Substitutions in a minibinder against a C-type lectin domain

The target is a C-type lectin domain-containing protein from Percomorphaceae.

Target sequence: MTSVFPFALLLCLSSGLLTAYGAPCCPPGWTQFGSRCFAFYIQAKTWSDAELFCQSAGGNLASIHSDKEHGFIKNYIFQMTGAQTTAWIGGTDAVKVFTWFWSDGSKFDYASWNAGEPNNAGGNEFCLTMNWGGANWNDLACAEQVSFVCSMNLCV

Starting minibinder: NERIRQIEQQITQVQQAHKALNQKIGELKRQGLETAAARAEPRRKEHELLPQFLELKRLLAEAEAAQ

Folding the sequences together gives this model.
Amino acid sequence: MTSVFPFALLLCLSSGLLTAYGAPCCPPGWTQFGSRCFAFYIQAKTWSDAELFCQSAGGNLASIHSDKEHGFIKNYIFQMTGAQTTAWIGGTDAVKVFTWFWSDGSKFDYASWNAGEPNNAGGNEFCLTMNWGGANWNDLACAEQVSFVCSMNLCV
Amino acid sequence: NERIRQIEQQITQVQQAHKALNQKIGELKRQGLETAAARAEPRRKEHELLPQFLELKRLLAEAEAAQ
Repeated sequence: MTSVFPFALLLCLSSGLLTAYGAPCCPPGWTQFGSRCFAFYIQAKTWSDAELFCQSAGGNLASIHSDKEHGFIKNYIFQMTGAQTTAWIGGTDAVKVFTWFWSDGSKFDYASWNAGEPNNAGGNEFCLTMNWGGANWNDLACAEQVSFVCSMNLCV
Repeated sequence: NERIRQIEQQITQVQQAHKALNQKIGELKRQGLETAAARAEPRRKEHELLPQFLELKRLLAEAEAAQ
């Protein structure tokens, strides 16, 4: 007689059947916002190494598609680090200067550049950081080693 | 209690130090002086502050659990 667990099995927190119905789960260490998961990594990497790391975790360097998403990520980084810490995100214009793509293939339909950016300073800035100078976005040389944000879609 | 207050004060100091580094990078840009060399020291100091913040957050959680 195992009746002591039927209520636990009926709730999404205590039933194996409800984990499939309750909510898509972000991997451990990732935080959900809307239909997406995000993770911040303090360890400084070049843009390409950070992208490869995010891919090994099942995602990409983060794409950002709205003020709400941008604000969530800024607050998430602040909670993790105590500051608006500069981080790589998935933008690059290395194929054509000032034509930006997200590494996850999503549409580049939102931006929050710092004043005067992107400026391709020194002719060698092809990768995208957020929280530059404690503010918003800056193009930076892809070989710089910077903390980074990964994202993935919550999906089937 | 007094340990919790001391830890919280240290967290505030680390946050203030980090904010100042961000402001320095922003000021270099406004002055037209932002180069990889000029931002290297503030960036390195930022990387030193991050582990300190994480340790203080861990200590705070431990102290709160102990009361």

All structures and changes in binding described here are computed predictions, and none has been measured at the bench.

1. What does N22D + I25A + K29I do to the first helix? Binder N22 hydrogen-bonds to the backbone of target Q84, I25 lies against target W132 and G133, and K29 forms a salt bridge with target E117. The combination is expected to reduce affinity, so the starting design remains the incumbent. The variant has no reliable pose. Losing a side-chain hydrogen-bond donor, a nonpolar surface or a charge pair could each contribute.

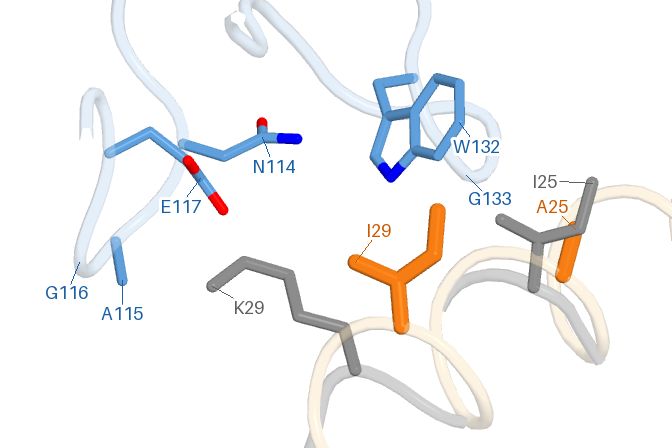
K29I and I25A, overlaid on the earlier pose near target E117, W132 and G133, with old side chains gray, new ones orange and target residues blue. Each close-up shows one of several predicted models, with close polar atoms joined by dashes; a bond that most other predictions lack is treated as absent in the text.

2. How does the design respond to H47I? Binder H47, in the second helix, only grazes target I42, A44 and S147. Predicted binding is weaker, and the substitution is dropped. The variant cannot be placed with confidence, and such faint original contacts do not explain why.

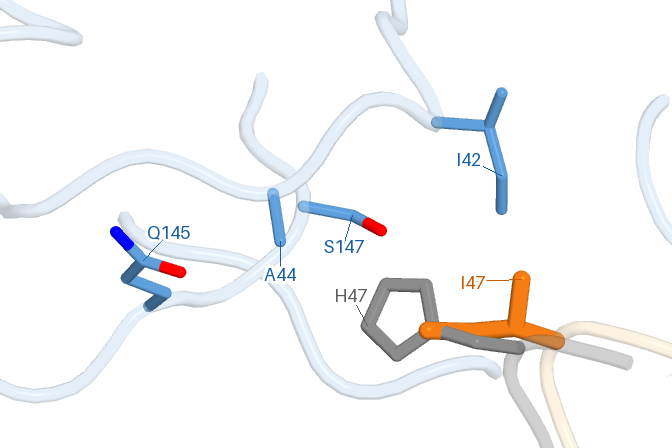
H47I beside target I42, A44, Q145 and S147.

3. What follows from G26N + K29Y + R43L? Binder G26 just reaches target G133, K29 pairs with target E117, and R43 brushes target T86 and W132. Predicted affinity decreases, and the incumbent stays. No dependable pose emerges. The set removes positive charges and adds a side chain where glycine had none, so altered electrostatics and crowding are both possible causes.

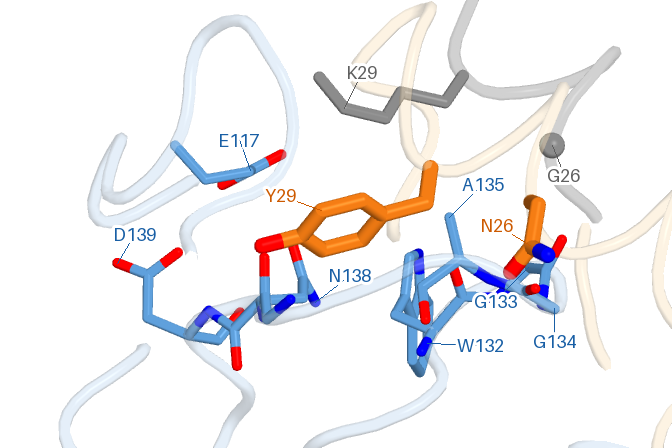
K29Y and G26N, overlaid on the earlier pose near target E117, W132 and G133.

4. How does F53L compare with the incumbent? The ring of binder F53, in the second helix, rests on target M80, T81 and G82. The substitution is predicted to be beneficial and is carried forward. L53 touches only T81, but binder Q15 now also packs against T81, E34 hydrogen-bonds to target N119, and R43 meets target V146. Binder H18 loses target A83, and L50 loses T81. The smaller side chain may let the helices settle more comfortably on the target.

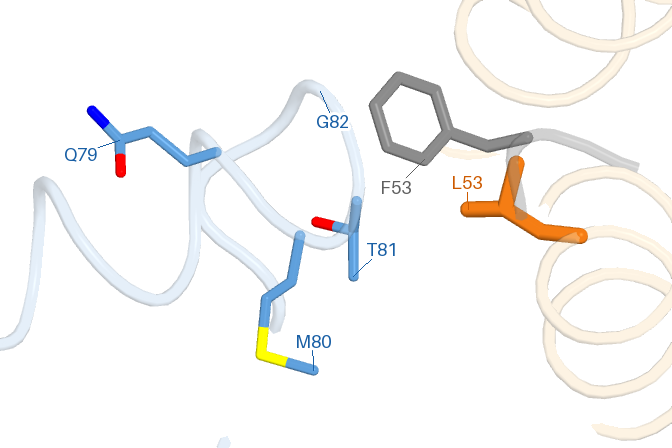
F53L beside target Q79, M80, T81 and G82.

5. What happens to the second helix with A36V + R43Y + K57E? Binder A36 barely reaches target E144, R43 lies against target V146, and K57 hydrogen-bonds to the backbone of target M80. The set is predicted to weaken binding greatly and is discarded. Its pose is uncertain. Glutamate cannot donate a hydrogen bond as lysine does, and tyrosine removes a positive charge near E144, but neither effect is isolated.

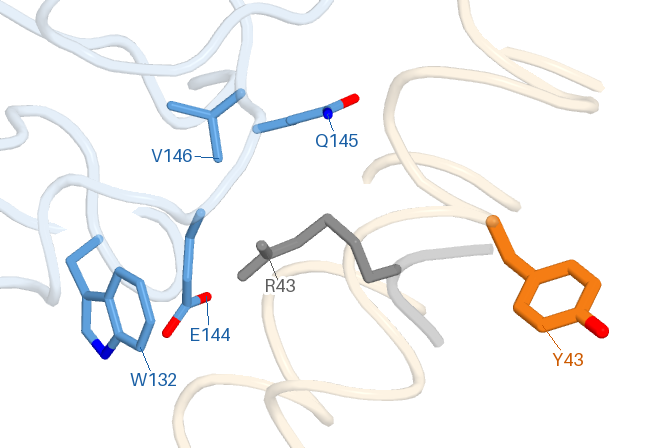
R43Y, overlaid on the earlier pose near target W132, E144, Q145 and V146.

6. What is the effect of I25G + P42Y + K57M? Binder I25 sits against target W132, P42 has no consistent contact with the target, and K57 bonds to the target M80 backbone. Predicted affinity increases, and this variant becomes the incumbent. The pose shifts: Y42 lies on target G133 and hydrogen-bonds to the G134 backbone, M57 meets target I42, and G25 only skims G133. Binder K19 gains target F78 and A83, while the salt bridge from binder R39 to target E144 is among the losses. Tyrosine plausibly helps by reaching the target and removing a proline from a helix, though it is not tested alone.

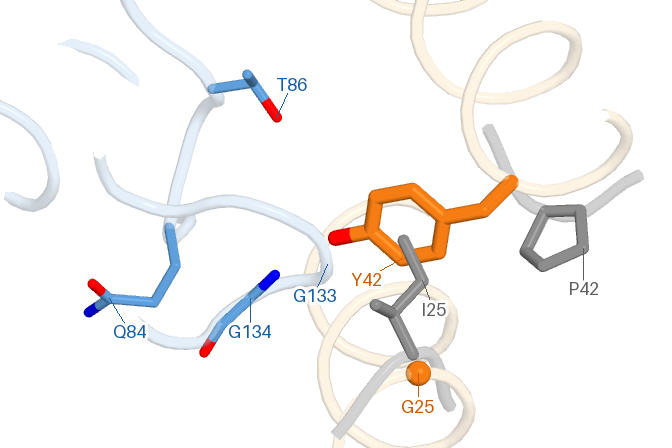
P42Y and I25G near target Q84, T86, G133 and G134, with the old binder overlaid on the new pose.

7. What does K19Y do on its own? Binder K19, in the first helix, stretches across target F78, G82 and A83. Predicted binding is much weaker, so lysine stays. Y19 only brushes A83, and new polar contacts elsewhere, including a salt bridge from binder K29 to target E117, do not compensate. A rigid ring probably cannot follow this surface as the flexible lysine chain does.

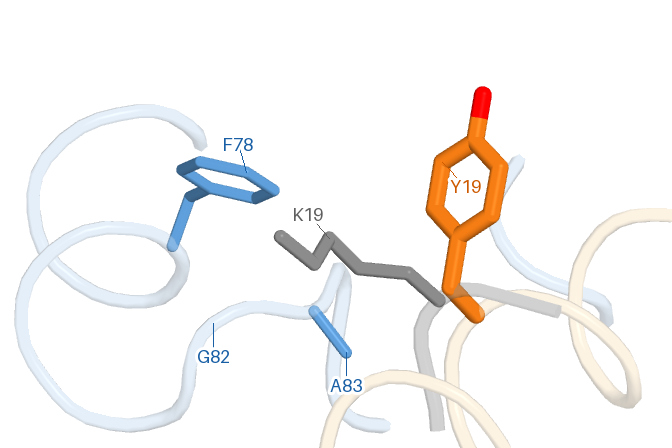
K19Y beside target F78, G82 and A83.

8. And what about K19M? It replaces the same binder lysine, on target F78, G82 and A83, with a flexible but uncharged chain. This is predicted to be deleterious, though less so than tyrosine, and is not kept. M19 retains F78 and A83 but loses G82. The pair of trials suggests that a slender chain suits the site, and that lysine's extra reach or charge adds something.

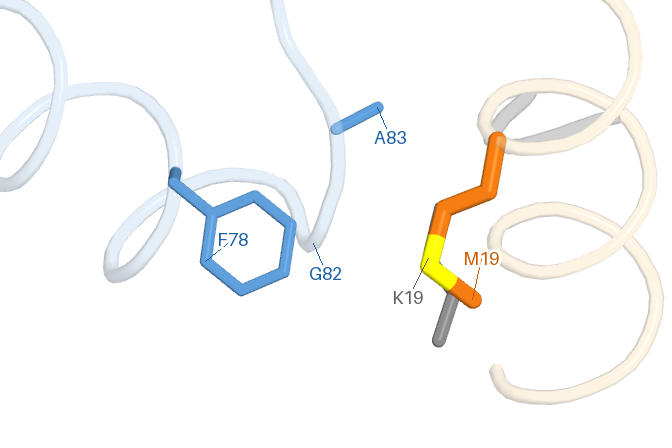
K19M beside target F78, G82 and A83.

9. How does L54P fare? Binder L54, in the second helix, covers target I42 and Q43. The substitution is expected to reduce affinity sharply, and the incumbent holds. No trustworthy pose is found. Proline offers less nonpolar surface and breaks a helical backbone hydrogen bond, so the result may reflect a distorted helix as well as lost packing.

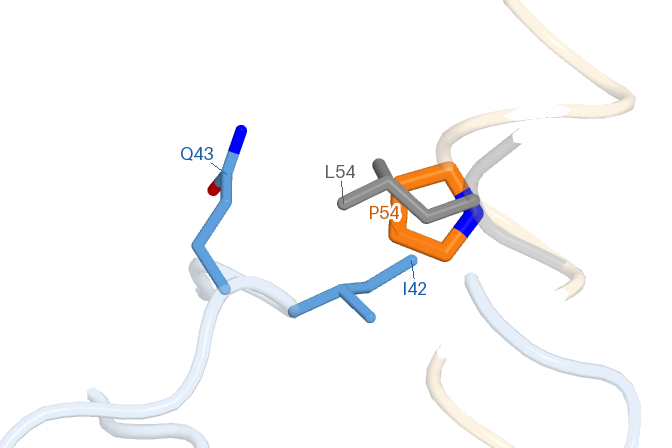
L54P, overlaid on the earlier pose beside target I42 and Q43.

10. What comes of K29R + E46D + L54N? Binder K29 now rests on target N114, W132 and A135, E46 hydrogen-bonds to the backbone and side chain of target T86, and L54 covers target I42 and Q43. Predicted affinity decreases steeply, and the set is rejected. The binder's placement is unresolved. Aspartate may be too short to reach T86, and asparagine is a poor partner for isoleucine, but their shares cannot be separated.

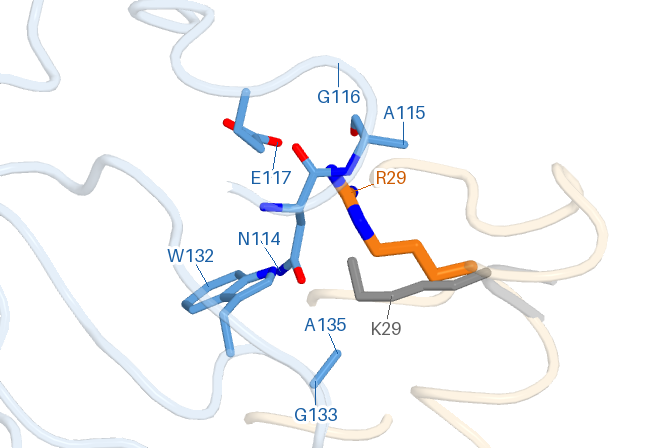
K29R, overlaid on the earlier pose near target N114, E117, W132 and A135.

11. Where does R39F + Y42L + L53V lead? Binder R39 forms a salt bridge with target E117, lies on W132 and hydrogen-bonds to N138. Binder Y42 engages target G133 and G134, and L53 touches target T81. The combination is predicted to be strongly deleterious and is set aside. It yields no reliable pose. Phenylalanine and leucine cannot make the polar contacts of arginine and tyrosine, and valine is shorter and less suited to a helix than leucine, all of which may contribute.

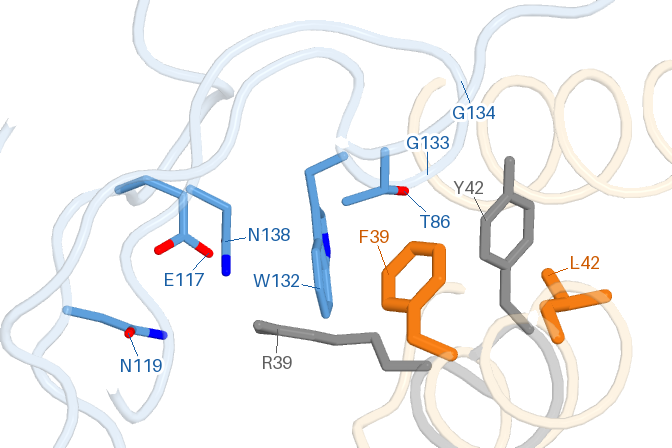
R39F and Y42L, overlaid on the earlier pose near target E117, W132, G133, G134 and N138.

12. What does N22D + E46R + L54E change? Binder N22 bonds to the target Q84 backbone and touches G134, E46 bonds to target T86, and L54 lies on target I42 and Q43. Predicted binding is far weaker, leaving the incumbent in place. No pose is well supported. Likely problems include swapping a hydrogen-bond donor for an acceptor at 22, doing the reverse at 46, and putting a charge against target I42.

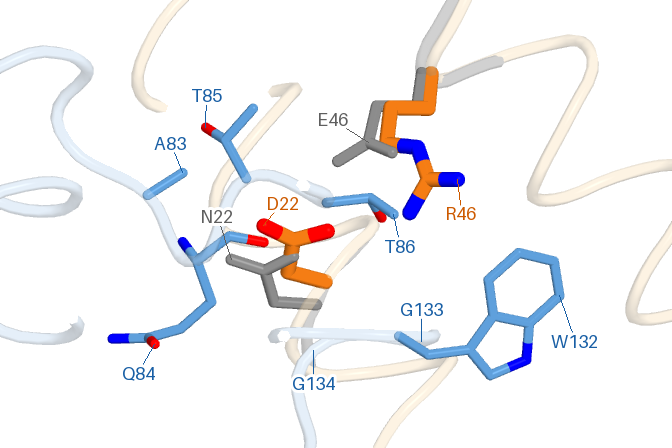
N22D and E46R, overlaid on the earlier pose near target Q84, T85, T86 and G134.

13. What does E46L alone reveal? The carboxylate of binder E46 engages both the backbone and the side chain of target T86. The substitution is predicted to weaken binding severely, so glutamate is retained. The variant has no settled pose. Leucine suits a helix but its side chain cannot hydrogen-bond, which suggests that the bonds to T86 anchor the binder. This also fits the earlier sets containing aspartate or arginine here.

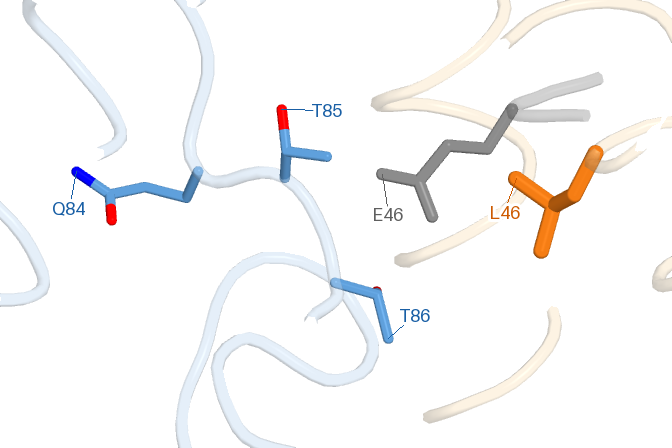
E46L beside target Q84, T85 and T86.

14. How does K29A + R39D + E46K play out? Binder K29 lies on target N114, W132 and A135, R39 engages target E117, W132 and N138, and E46 holds target T86. A large reduction in affinity is expected, and none of these is kept. The pose is again undetermined. Aspartate at 39 would face the like-charged E117, and losing E46 could account for much of the decline by itself.

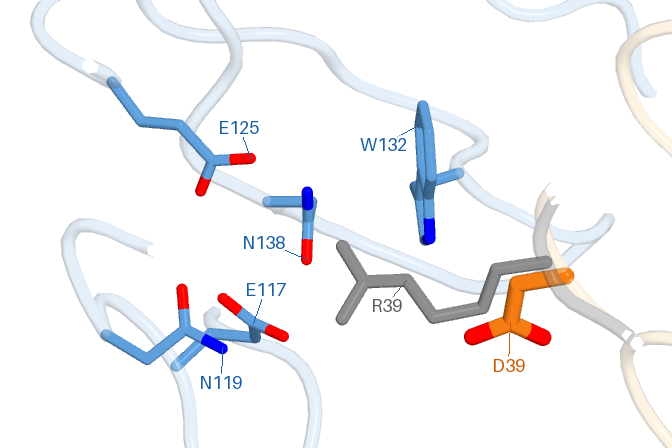
R39D, overlaid on the earlier pose near target E117, E125, W132 and N138.

15. What difference does M57Q make? Binder M57, late in the second helix, leans on target I42. Predicted affinity decreases, and methionine stays. Q57 hydrogen-bonds to the target M80 backbone but gives up I42, while binder K19, N22 and K29 lose packing against target A83, Q84 and A135, respectively. The new hydrogen bond apparently does not make up for the lost packing.

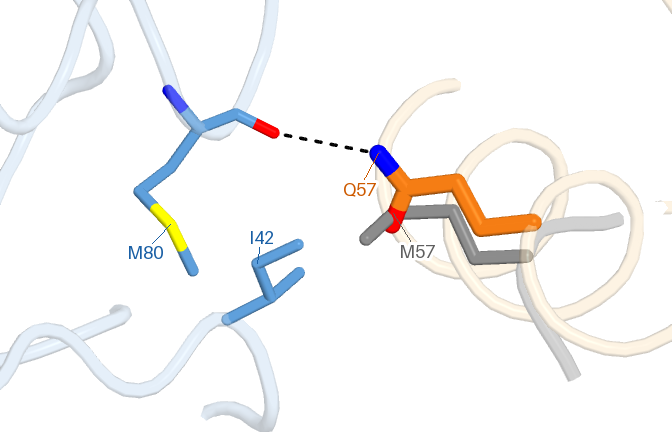
M57Q beside target I42 and M80.

16. What is the consequence of P51E? Binder P51 sits within the second helix and makes no lasting contact with the target. The substitution is expected to enhance affinity and joins the incumbent. E51 has no lasting contact either, and binder K29 loses its touch on target A135, so contacts do not explain the gain. Removing proline may steady the helix that carries E46, L50 and L54.

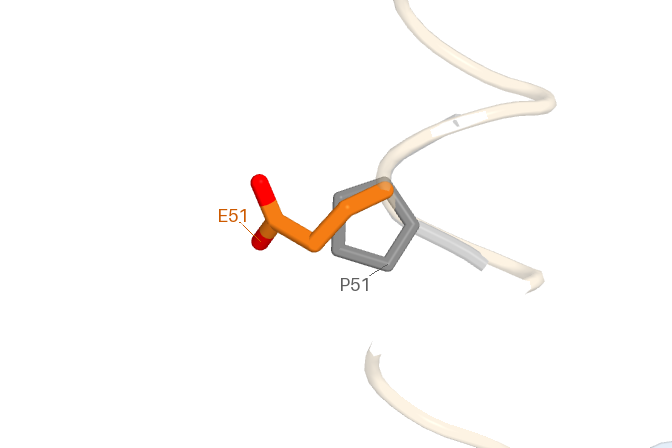
P51E, with no target residue close enough to be drawn.

17. What results from G25I + E34L + M57K, which restores the starting residues at 25 and 57? Binder G25 skims target G133, E34 in the connecting loop grazes target W132, and M57 rests on target I42. The set is predicted to strengthen binding and becomes the incumbent. I25 and L34 both pack against W132, and K57 keeps I42 while bonding to the target M80 backbone. Binder Y42 gains W132 and hydrogen bonds to target T86 and the G133 backbone, although R39 loses a salt bridge to target E125. Better burial of the tryptophan is a likely contributor, but no substitution can be credited alone.

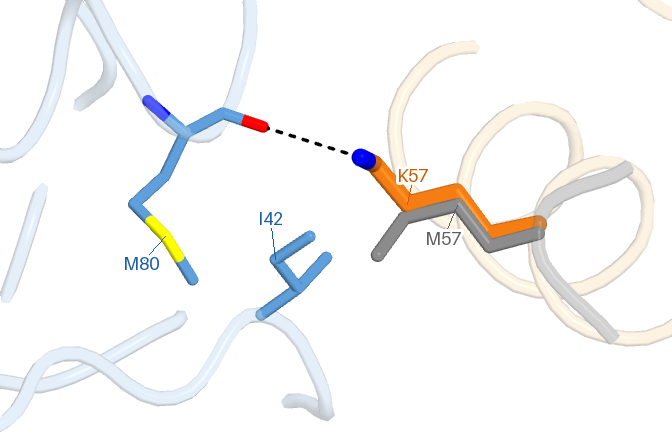
M57K beside target I42 and M80.

18. How does R43W + E46D + L53F measure up? Binder R43 forms a salt bridge with target E144, E46 bonds to target T86, and L53 touches target T81. Predicted binding is weaker, so the incumbent stands. In a shifted pose, W43 contacts target T86, W132 and V146 and hydrogen-bonds to E144, and F53 covers T81 and G82. However, D46 only grazes target T85, and binder Q15 and H18 lose T81 and T85, respectively. The added aromatic packing probably cannot offset these losses, particularly the bonds to T86.

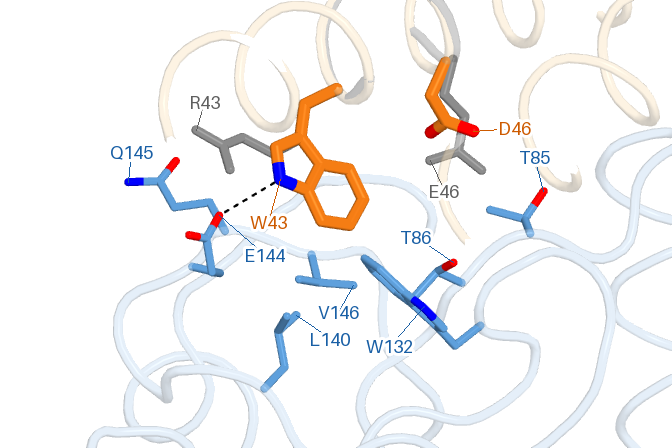
R43W and E46D near target T85, T86, W132, E144 and V146, with the old binder overlaid on the new pose.

The best design overall comes from trial 17 and differs from the start by E34L + P42Y + P51E + F53L. Its predicted binding is much stronger, and its interface is modelled with confidence.

Final minibinder: NERIRQIEQQITQVQQAHKALNQKIGELKRQGLLTAAARAEYRRKEHELLEQLLELKRLLAEAEAAQ

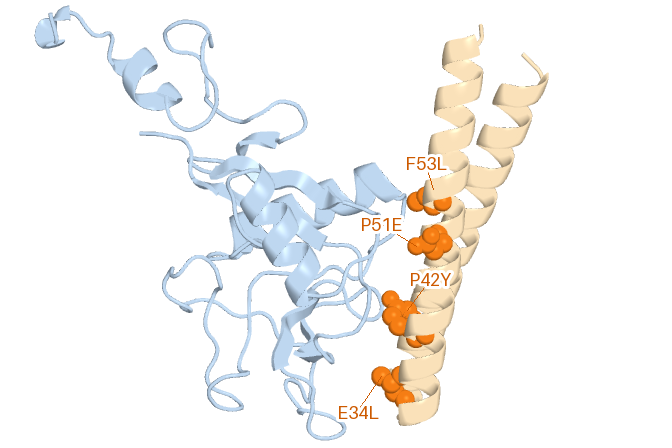
The final complex, with the target pale blue, the binder pale orange and side chains that differ from the start as orange spheres.

What does this target want from a binder? Single substitutions give the clearest guidance. The predictions favor glutamate at binder position 46 to hydrogen-bond with target T86, lysine at 19 against target F78, and leucine over phenylalanine at 53 against target T81. They also favor leucine over proline at 54, histidine over isoleucine at 47, and glutamate over proline at 51. At 57, they favor a long chain that reaches target I42, with the final lysine also bonding to the M80 backbone.

Other preferences rest on combined substitutions or the final model. Target W132 and G133 appear to want nonpolar cover from binder I25, L34 and Y42, with the tyrosine adding hydrogen bonds. Binder R39 and R43 supply positive charges for target E117 and E144. Binder Q15 and N22 offer amides to the backbone of target T81 and Q84, while H18 and L50 pack around target T85.

The predictions argue against proline at binder positions 51 and 54, an aromatic ring at 19, and shortening or removing the acid at 46. Less certainly, they disfavor negative charges at 22, 39, 54 and 57.